# Fitting a minibinder to a SleB domain

This site poses a problem of mixed chemistry: aromatic and aliphatic side chains lie among charged ones, so a binder must cover greasy surface without stranding a charge away from water. The target was a cell wall hydrolase SleB domain-containing protein from Azospirillum sp. 51_20.

Target sequence: MTDRDIEIMAKTIYGEARGEGEEGMEAVACVIMNRYNARKWFTGYREEYGVKIPGIAETCLKPRQFSCWNRKDPNFGLLQKVDGQDPVFAFCLNLAARAVAGRLEDFTNNATFYHTRAIRPKWAAHKSPCYEAGNHLFYNDID

Starting 66-residue minibinder: NPEIDFEYSKADIEAQEEENRRELMEGYQYLLNVISQYESGKITMSEEKYQRMKSLAAELRDALGL

Modelled complex:
């Protein structure tokens, strides 16, 4: 479970933010953990011993939440091939390991949503970002 | 760059979250019952499985805010 959580989280950070610098990747990691901890509709769940358990990997893989996991997304194929020889992915693995171990402090003001500056999704209308990193704007008030 | 799709209405979201909480509560109660049966000698299991079930029960307790 821990190794799978680290791998899936690292791939999610990579697919979502590999070009956003360390702070941008760390901010996406915070969003993943904030979603995991929220226990809301965007939290993912797994089954173990016949019981439903919140999961970090399942939060990342929840349909339509992180587009890099959509099979038609340009990043999807890249996630199938990337490994630790890519220095950006190596950073994502280390970051995910820290997050899964409970050693990533949130600095995004509890953000659970984000989008690129290039677009303005309907859910962001009339909202102000709670954090900014790279080309991303982050929000903590989308429900 | 996530594209977050809000195809669900607020009522549908609230129903899903209520169902999720109910399932978590049921799982928590199930784990407590199995753990209690083991500790009283009514059933057997490996030490590894026992420790994992206790860990999961603690996770569910935290998730439920208990």
């Amino acid at each position: 479970m821990t190794d799978r959580d680290i791998e899936i989280m690292a791939k999610t950070i990579y697919g979502e933010a590999r070009g956003e610098g360390e702070e941008g990747m760390e901010a996406v990691a915070c969003v993943i953990m904030n979603r995991y901890n929220a226990r809301k509709w965007f939290t993912g769940y797994r089954e173990e011993y016949g019981v439903k358990i919140p999961g970090i990997a399942e939060t990342c893989l929840k349909p339509r939440q992180f587009s890099c996991w959509n099979r038609k997304d340009p990043n999807f194929g890249l996630l199938q091939k990337v490994d630790g020889q890519d220095p950006v992915f190596a950073f994502c693995l280390n970051l995910a390991a820290r997050a899964v171990a409970g050693r990533l402090e949130d600095f995004t003001n509890n953000a659970t949503f984000y989008h690129t500056r290039a677009i303005r999704p309907k859910w962001a209308a009339h909202k102000s970002p709670c954090y900014e990193a790279g080309n991303h704007l982050f929000y903590n008030d989308i429900d | 760059n996530p594209e977050i799709d809000f195809e669900y209405s607020k009522a549908d979201i609230e129903a899903q979250e209520e169902e999720n909480r109910r399932e978590l509560m049921e799982g928590y109660q199930y784990l407590l019952n199995v753990i209690s049966q083991y500790e009283s000698g009514k059933i057997t299991m490996s030490e590894e499985k026992y420790q994992r079930m206790k860990s999961l029960a603690a996770e569910l307790r935290d998730a439920l805010g208990l």

All structures and binding outcomes here were computed, not measured. Each mutant was made from the best binder so far, called the parent, and compared with it.

## Mutant 1

Changing asparagine 20 to aspartate increased predicted affinity. This first-helix position stayed against target Tyr45, while its hydrogen bond to target Lys52 became a salt bridge. Adding a complementary charge with little change of shape probably explains the gain, and Asp20 was carried forward.

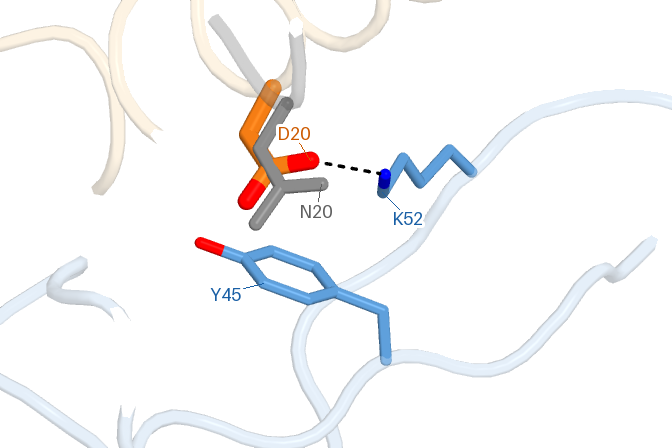
Asparagine 20 (gray) to aspartate (orange), with target Tyr45 and Lys52 in blue. Here and below, any dashes link polar atoms that lie close in one sampled model; some don't hold up in repeat predictions, and the text doesn't count them.

## Mutant 2

Glutamate 59 to aspartate left the modelled interaction about the same and was not kept. The shorter side chain, in the second helix, lost a hydrogen bond to target Tyr36, suggesting that this bond contributed little.

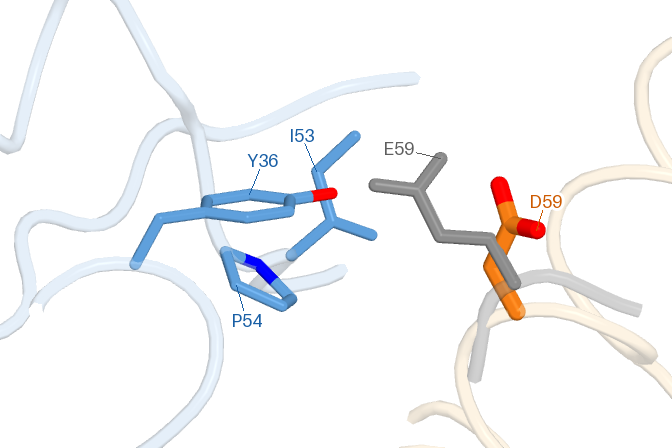
Glutamate 59 to aspartate, with target Tyr36, Ile53 and Pro54.

## Mutant 3

Glutamate 3 to aspartate with leucine 56 to serine was predicted to impair binding severely. Asp3, in the N-terminal loop, made backbone hydrogen bonds with target Arg64 and Gln65. Ser56 only grazed target Glu48, Tyr49 and Ile53, where leucine had nestled. Lost hydrophobic cover is a plausible cause, though neither substitution was tested alone.

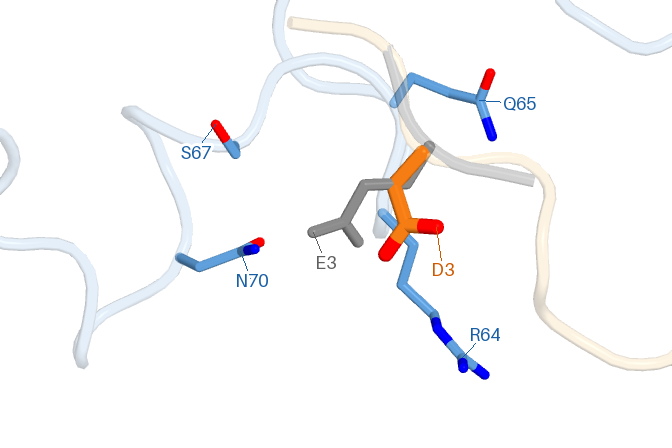
Glutamate 3 to aspartate, with target Arg64, Gln65 and Ser67.

## Mutant 4

With leucine 24 to glutamine, predicted affinity decreased sharply. Leucine had rested against target Tyr45 and Lys52, whereas glutamine scarcely met them. A polar amide presumably suited neither the ring nor the lysine's hydrocarbon stem.

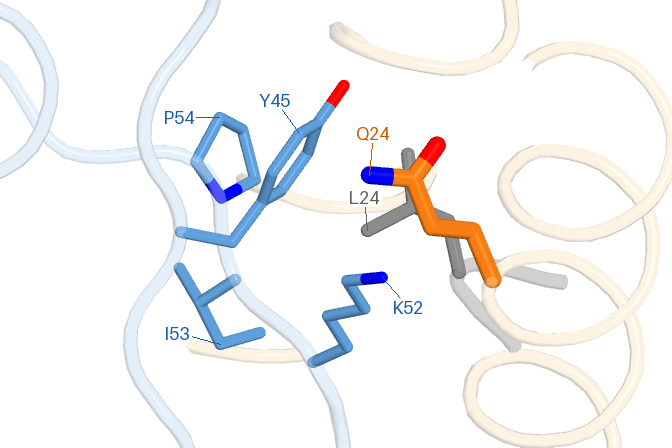
Leucine 24 to glutamine, with target Tyr45, Lys52 and Pro54.

## Mutant 5

Glutamate 17 to tyrosine plus glutamate 23 to leucine made binding far less likely, by the model. In the parent, Glu17 hydrogen-bonded to the backbone of target Trp41, and Glu23 paired with target Lys52. Both carboxylates were removed, but the mutant could not be placed reliably, so its contacts remained unknown.

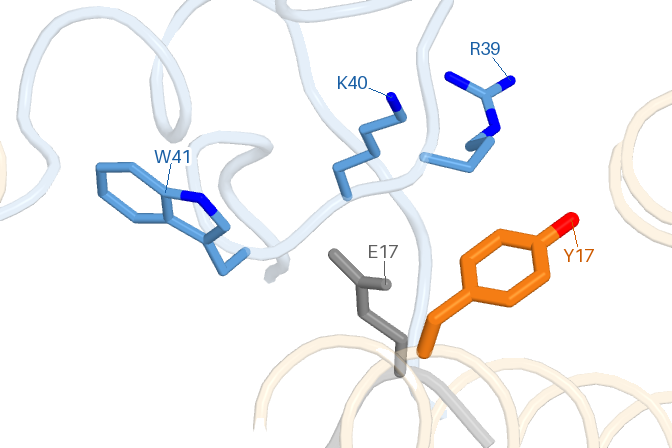
Glutamate 17 to tyrosine, with target Arg39, Lys40 and Trp41.

## Mutant 6

Combining glutamate 3 to aspartate, leucine 56 to alanine and glutamate 59 to aspartate greatly weakened the modelled interaction. Ala56 reached target Tyr49 but no longer Glu48 or Ile53. Asp3 lost the backbone bond to target Gln65, and binder Asp5 its salt bridge to target Arg64. Since Asp59 alone had been neutral, suspicion fell on the other two substitutions.

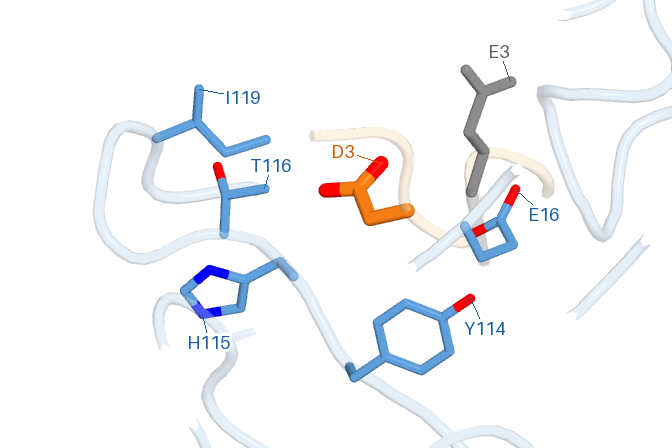
Glutamate 3 to aspartate, with the parent laid onto the new pose, near target Tyr114, His115 and Ile119.

## Mutant 7

Isoleucine 13 to lysine together with methionine 53 to phenylalanine was predicted to improve binding, and both were kept. The positions retained their respective target partners, Trp41 and Tyr49, and binder Gln16 also met the tryptophan. Lysine can lie favorably along an indole, and phenylalanine can pair with a tyrosine ring, so either might have helped.

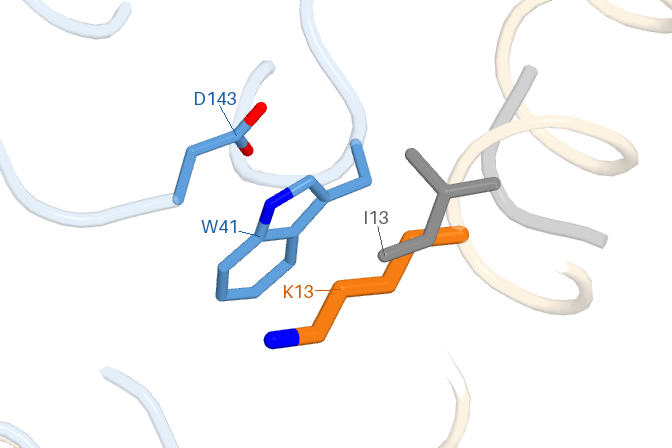
Isoleucine 13 to lysine, with target Trp41 and Asp143.

## Mutant 8

Proline 2 to methionine, leucine 56 to tyrosine and leucine 60 to phenylalanine together lowered predicted affinity steeply. The proline had touched target Tyr114, and both leucines target Ile53. Two rings may have crowded that patch, but no dependable pose emerged to confirm it.

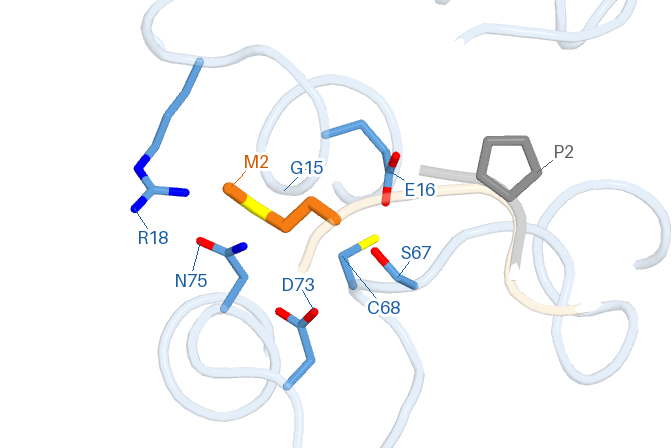
Proline 2 to methionine, with the mutant laid onto the parent's pose, near target Glu16 and Ser67.

## Mutant 9

After aspartate 5 to tryptophan, leucine 24 to phenylalanine and glycine 65 to aspartate, the modelled interaction got weaker. Trp5 leaned on target Arg64, and Asp65 found no lasting partner. Phe24 kept target Lys52 but traded Tyr45 for Ile53 and Pro54, perhaps a poorer fit, although its effect was not isolated.

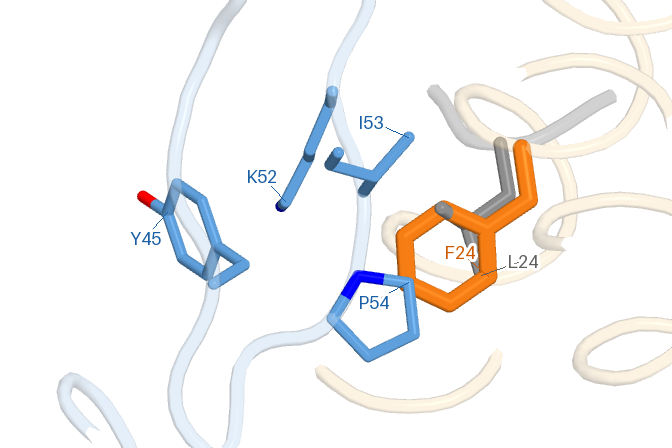
Leucine 24 to phenylalanine, with target Tyr45, Lys52, Ile53 and Pro54.

## Mutant 10

Proline 2 to aspartate, isoleucine 4 to proline and phenylalanine 53 to methionine left predicted affinity essentially unchanged, so the parent stayed. Position 2 let go of target Tyr114, Pro4 made no stable contact, and methionine still covered target Tyr49. A ring at 53 appeared dispensable.

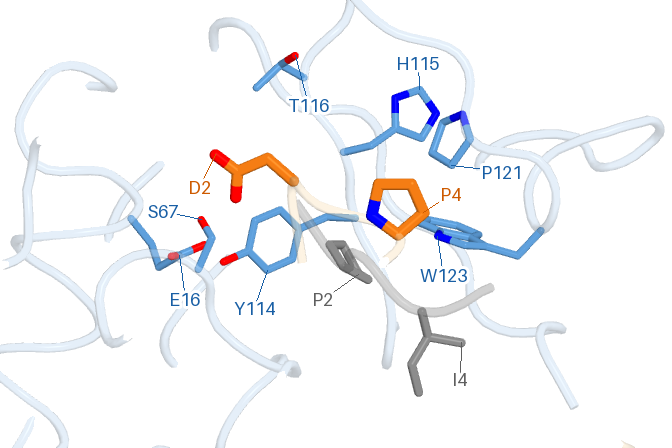
Proline 2 to aspartate and isoleucine 4 to proline, with the parent laid onto the new pose, near target Ser67, Tyr114 and Trp123.

## Mutant 11

The mutant carrying glutamate 7 to aspartate, lysine 13 to glutamine and leucine 56 to phenylalanine was less likely to bind, by the model. Yet Asp7 brushed target Arg64, Gln13 added a hydrogen bond to target Trp41, and Phe56 added target Tyr49 to leucine's contacts. These contacts did not explain the decline.

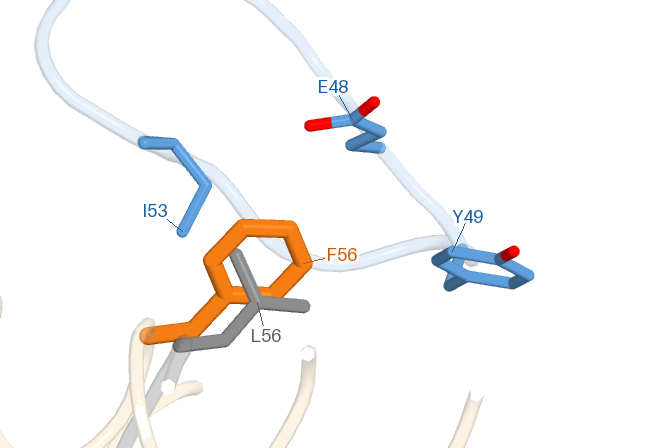
Leucine 56 to phenylalanine, with target Glu48, Tyr49 and Ile53.

## Mutant 12

Lysine 13 to arginine, glutamate 17 to isoleucine and arginine 52 to glutamine jointly decreased predicted affinity. Ile17 lost the hydrogen bond to the target's Trp41 backbone, and Gln52 the salt bridge to target Glu48. New hydrogen bonds, from Arg13 to target Asp143 and Gln52 to target Tyr49, apparently did not compensate.

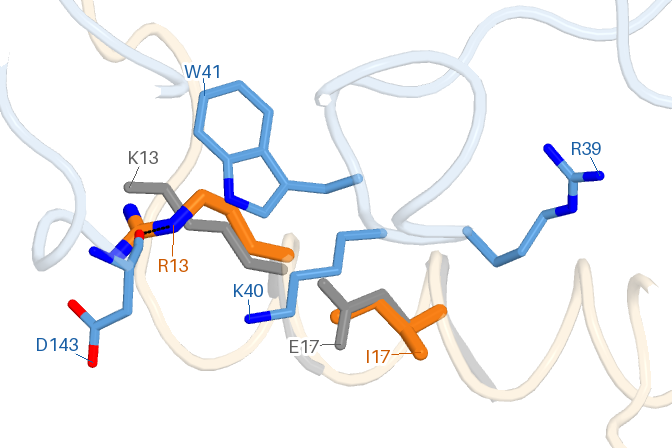
Glutamate 17 to isoleucine and lysine 13 to arginine, with target Lys40, Trp41 and Asp143.

## Mutant 13

With phenylalanine 6 to tyrosine, aspartate 20 to leucine and alanine 63 to serine, the modelled interaction became much weaker. The ring at 6 moved from target Trp123 to Arg64, and Ser63 hydrogen-bonded to target Arg39. Leu20 still touched target Lys52 but could not pair with its charge, a likely cost given mutant 1.

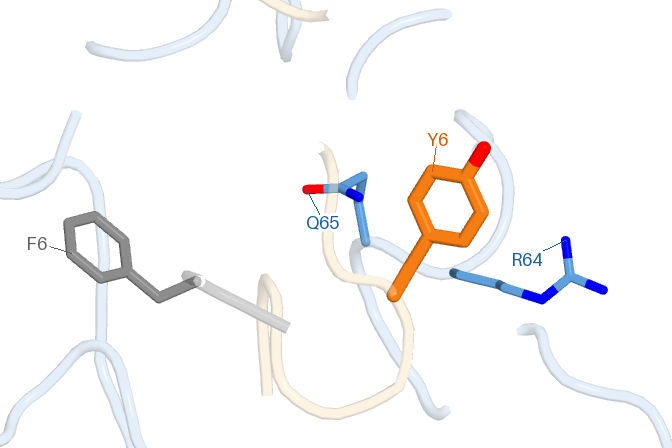
Phenylalanine 6 to tyrosine, with the parent laid onto the new pose, near target Arg64 and Gln65.

## Mutant 14

Glutamate 59 to phenylalanine made no clear difference to predicted affinity and was set aside. Glutamate had only skimmed target Ile53, while the ring covered both Ile53 and Pro54. Extra contact alone was evidently not enough.

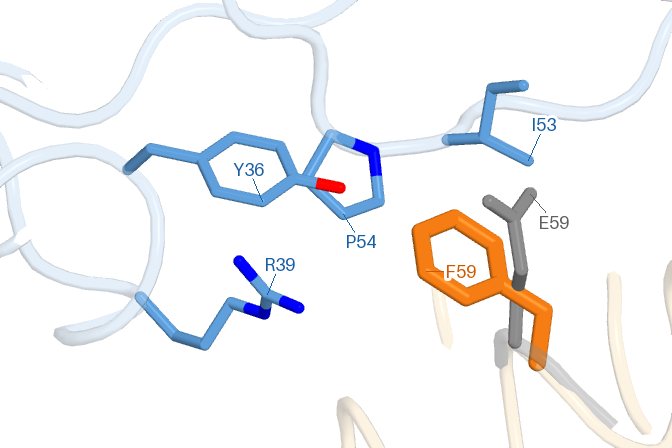
Glutamate 59 to phenylalanine, with target Ile53 and Pro54.

## Mutant 15

Proline 2 to isoleucine with glutamate 7 to glutamine left binding about as likely, by the model, and the parent was retained. Ile2 kept target Tyr114, reached target Arg35, Phe66 and Phe113, and added backbone hydrogen bonds, while position 7 remained unengaged. Why these additions brought no benefit was unclear.

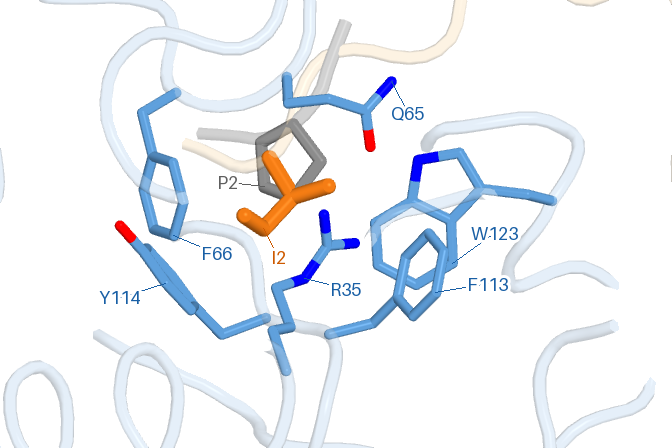
Proline 2 to isoleucine, with target Arg35, Phe66, Phe113 and Tyr114.

## Mutant 16

Isoleucine 4 to glutamate, tyrosine 8 to methionine and glutamate 59 to phenylalanine strengthened the modelled interaction, and all three were carried forward. Each had previously made only glancing contact. Now Glu4 lay against target Pro121 and bonded backbone to backbone with target Lys122, Met8 met target Trp41, and Phe59 covered target Ile53 and Pro54. Because Phe59 alone had been neutral, the loop substitutions probably contributed.

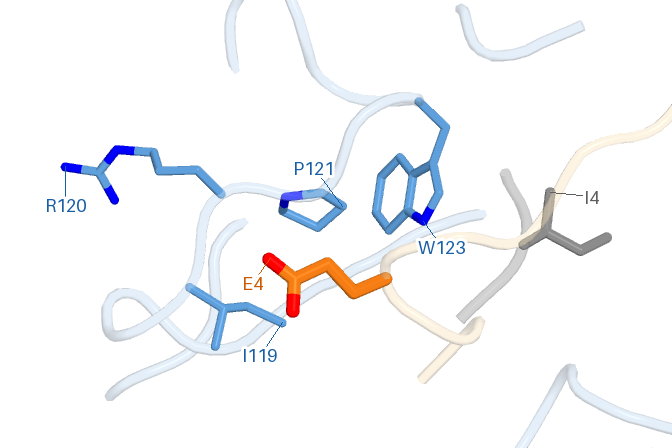
Isoleucine 4 to glutamate, with the parent laid onto the new pose, near target Pro121 and Trp123.

## Mutant 17

Glutamine 16 to proline, glutamate 17 to aspartate and leucine 31 to tyrosine were predicted to impair binding greatly. Positions 16 and 17 largely withdrew from target Trp41 and the binder shifted, although Tyr31 kept target Val51 and bonded to the target's Glu48 backbone. Proline may have distorted the first helix, and aspartate may have been too short.

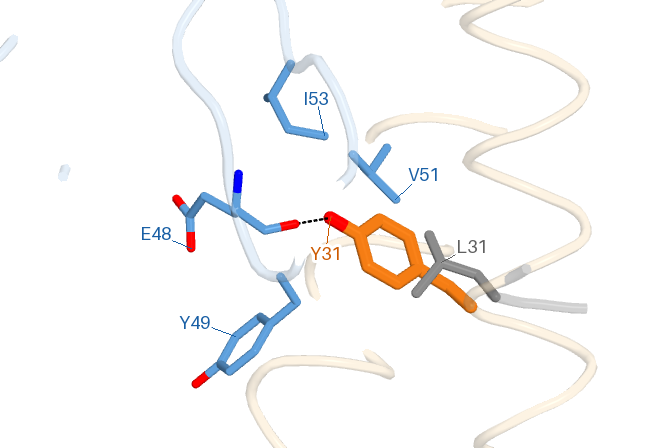
Leucine 31 to tyrosine, with target Glu48, Val51 and Ile53.

## Mutant 18

After glutamate 3 to glutamine and arginine 52 to lysine, predicted affinity held roughly steady, and neither was kept. The new lysine preserved the salt bridge to target Glu48. Gln3 gave up a salt bridge to target Arg64 and several hydrogen bonds, which therefore seemed inessential.

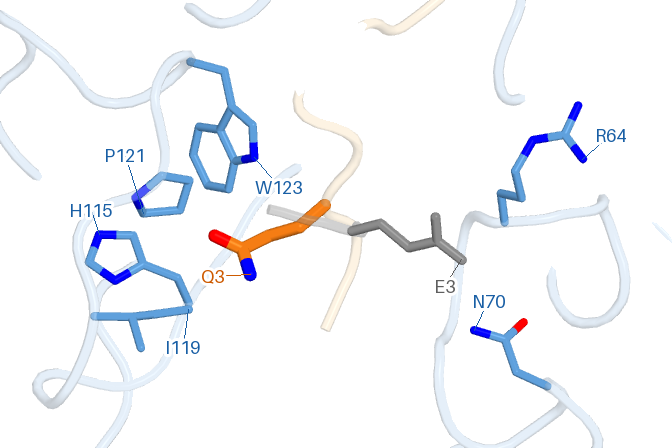
Glutamate 3 to glutamine, with target Arg64, Asn70 and Trp123.

## Mutant 19

Glutamate 4 to aspartate with glutamate 17 to phenylalanine reduced predicted affinity. Asp4 lost the backbone bond to target Lys122, while Phe17 left target Lys40 and Trp41 for Arg39. Either loss could have been responsible.

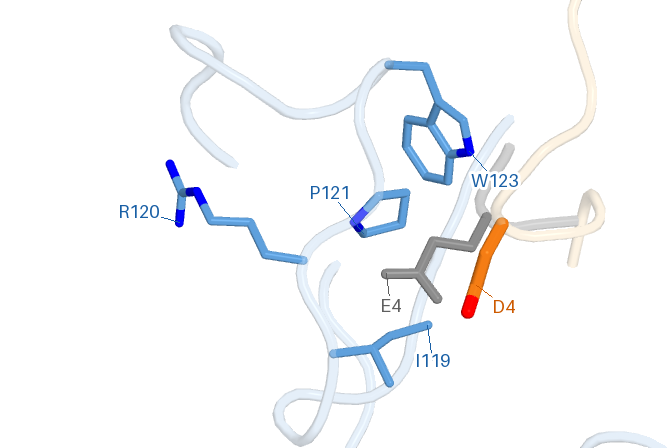
Glutamate 4 to aspartate, with target Pro121 and Trp123.

## What the target asks of a binder

The best design was mutant 16, with a confidently modelled interface and far higher predicted affinity than the start. It had acquired Glu4, Met8, Lys13, Asp20, Phe53 and Phe59.

Final sequence: NPEEDFEMSKADKEAQEEEDRRELMEGYQYLLNVISQYESGKITMSEEKYQRFKSLAAFLRDALGL

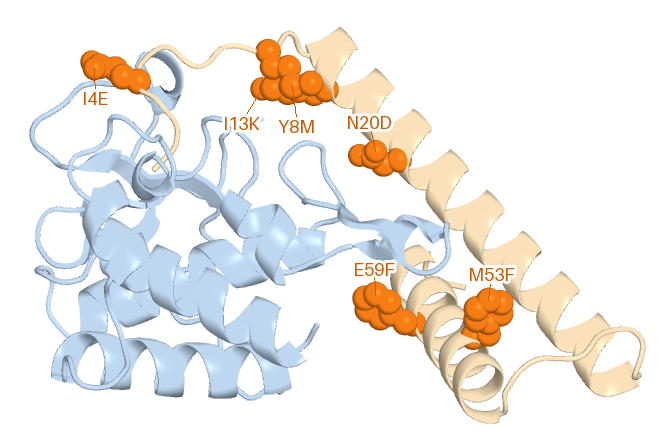
The final complex, with the target pale blue, the binder pale orange and the substituted side chains as orange spheres.

The predictions most clearly favor aspartate at binder position 20 and leucine at 24, which together answer the charge of target Lys52 and cover target Tyr45. Single substitutions support both.

Less directly, they favor Glu17 reaching the target's Trp41 backbone, with binder positions 8, 13 and 16 packed around that residue. They also favor an acid at 23 facing target Lys52, a base at 52 facing target Glu48, and leucines at 56 and 60 against target Ile53. The N-terminal loop's contacts varied and were a poor guide to outcome, while positions 53 and 59 tolerated alternatives.

The predictions argue against removing the charge at 20 or placing a polar residue at 24. They also discourage replacing Glu17 or Leu56: every mutant that did so lost predicted affinity, though always alongside other substitutions.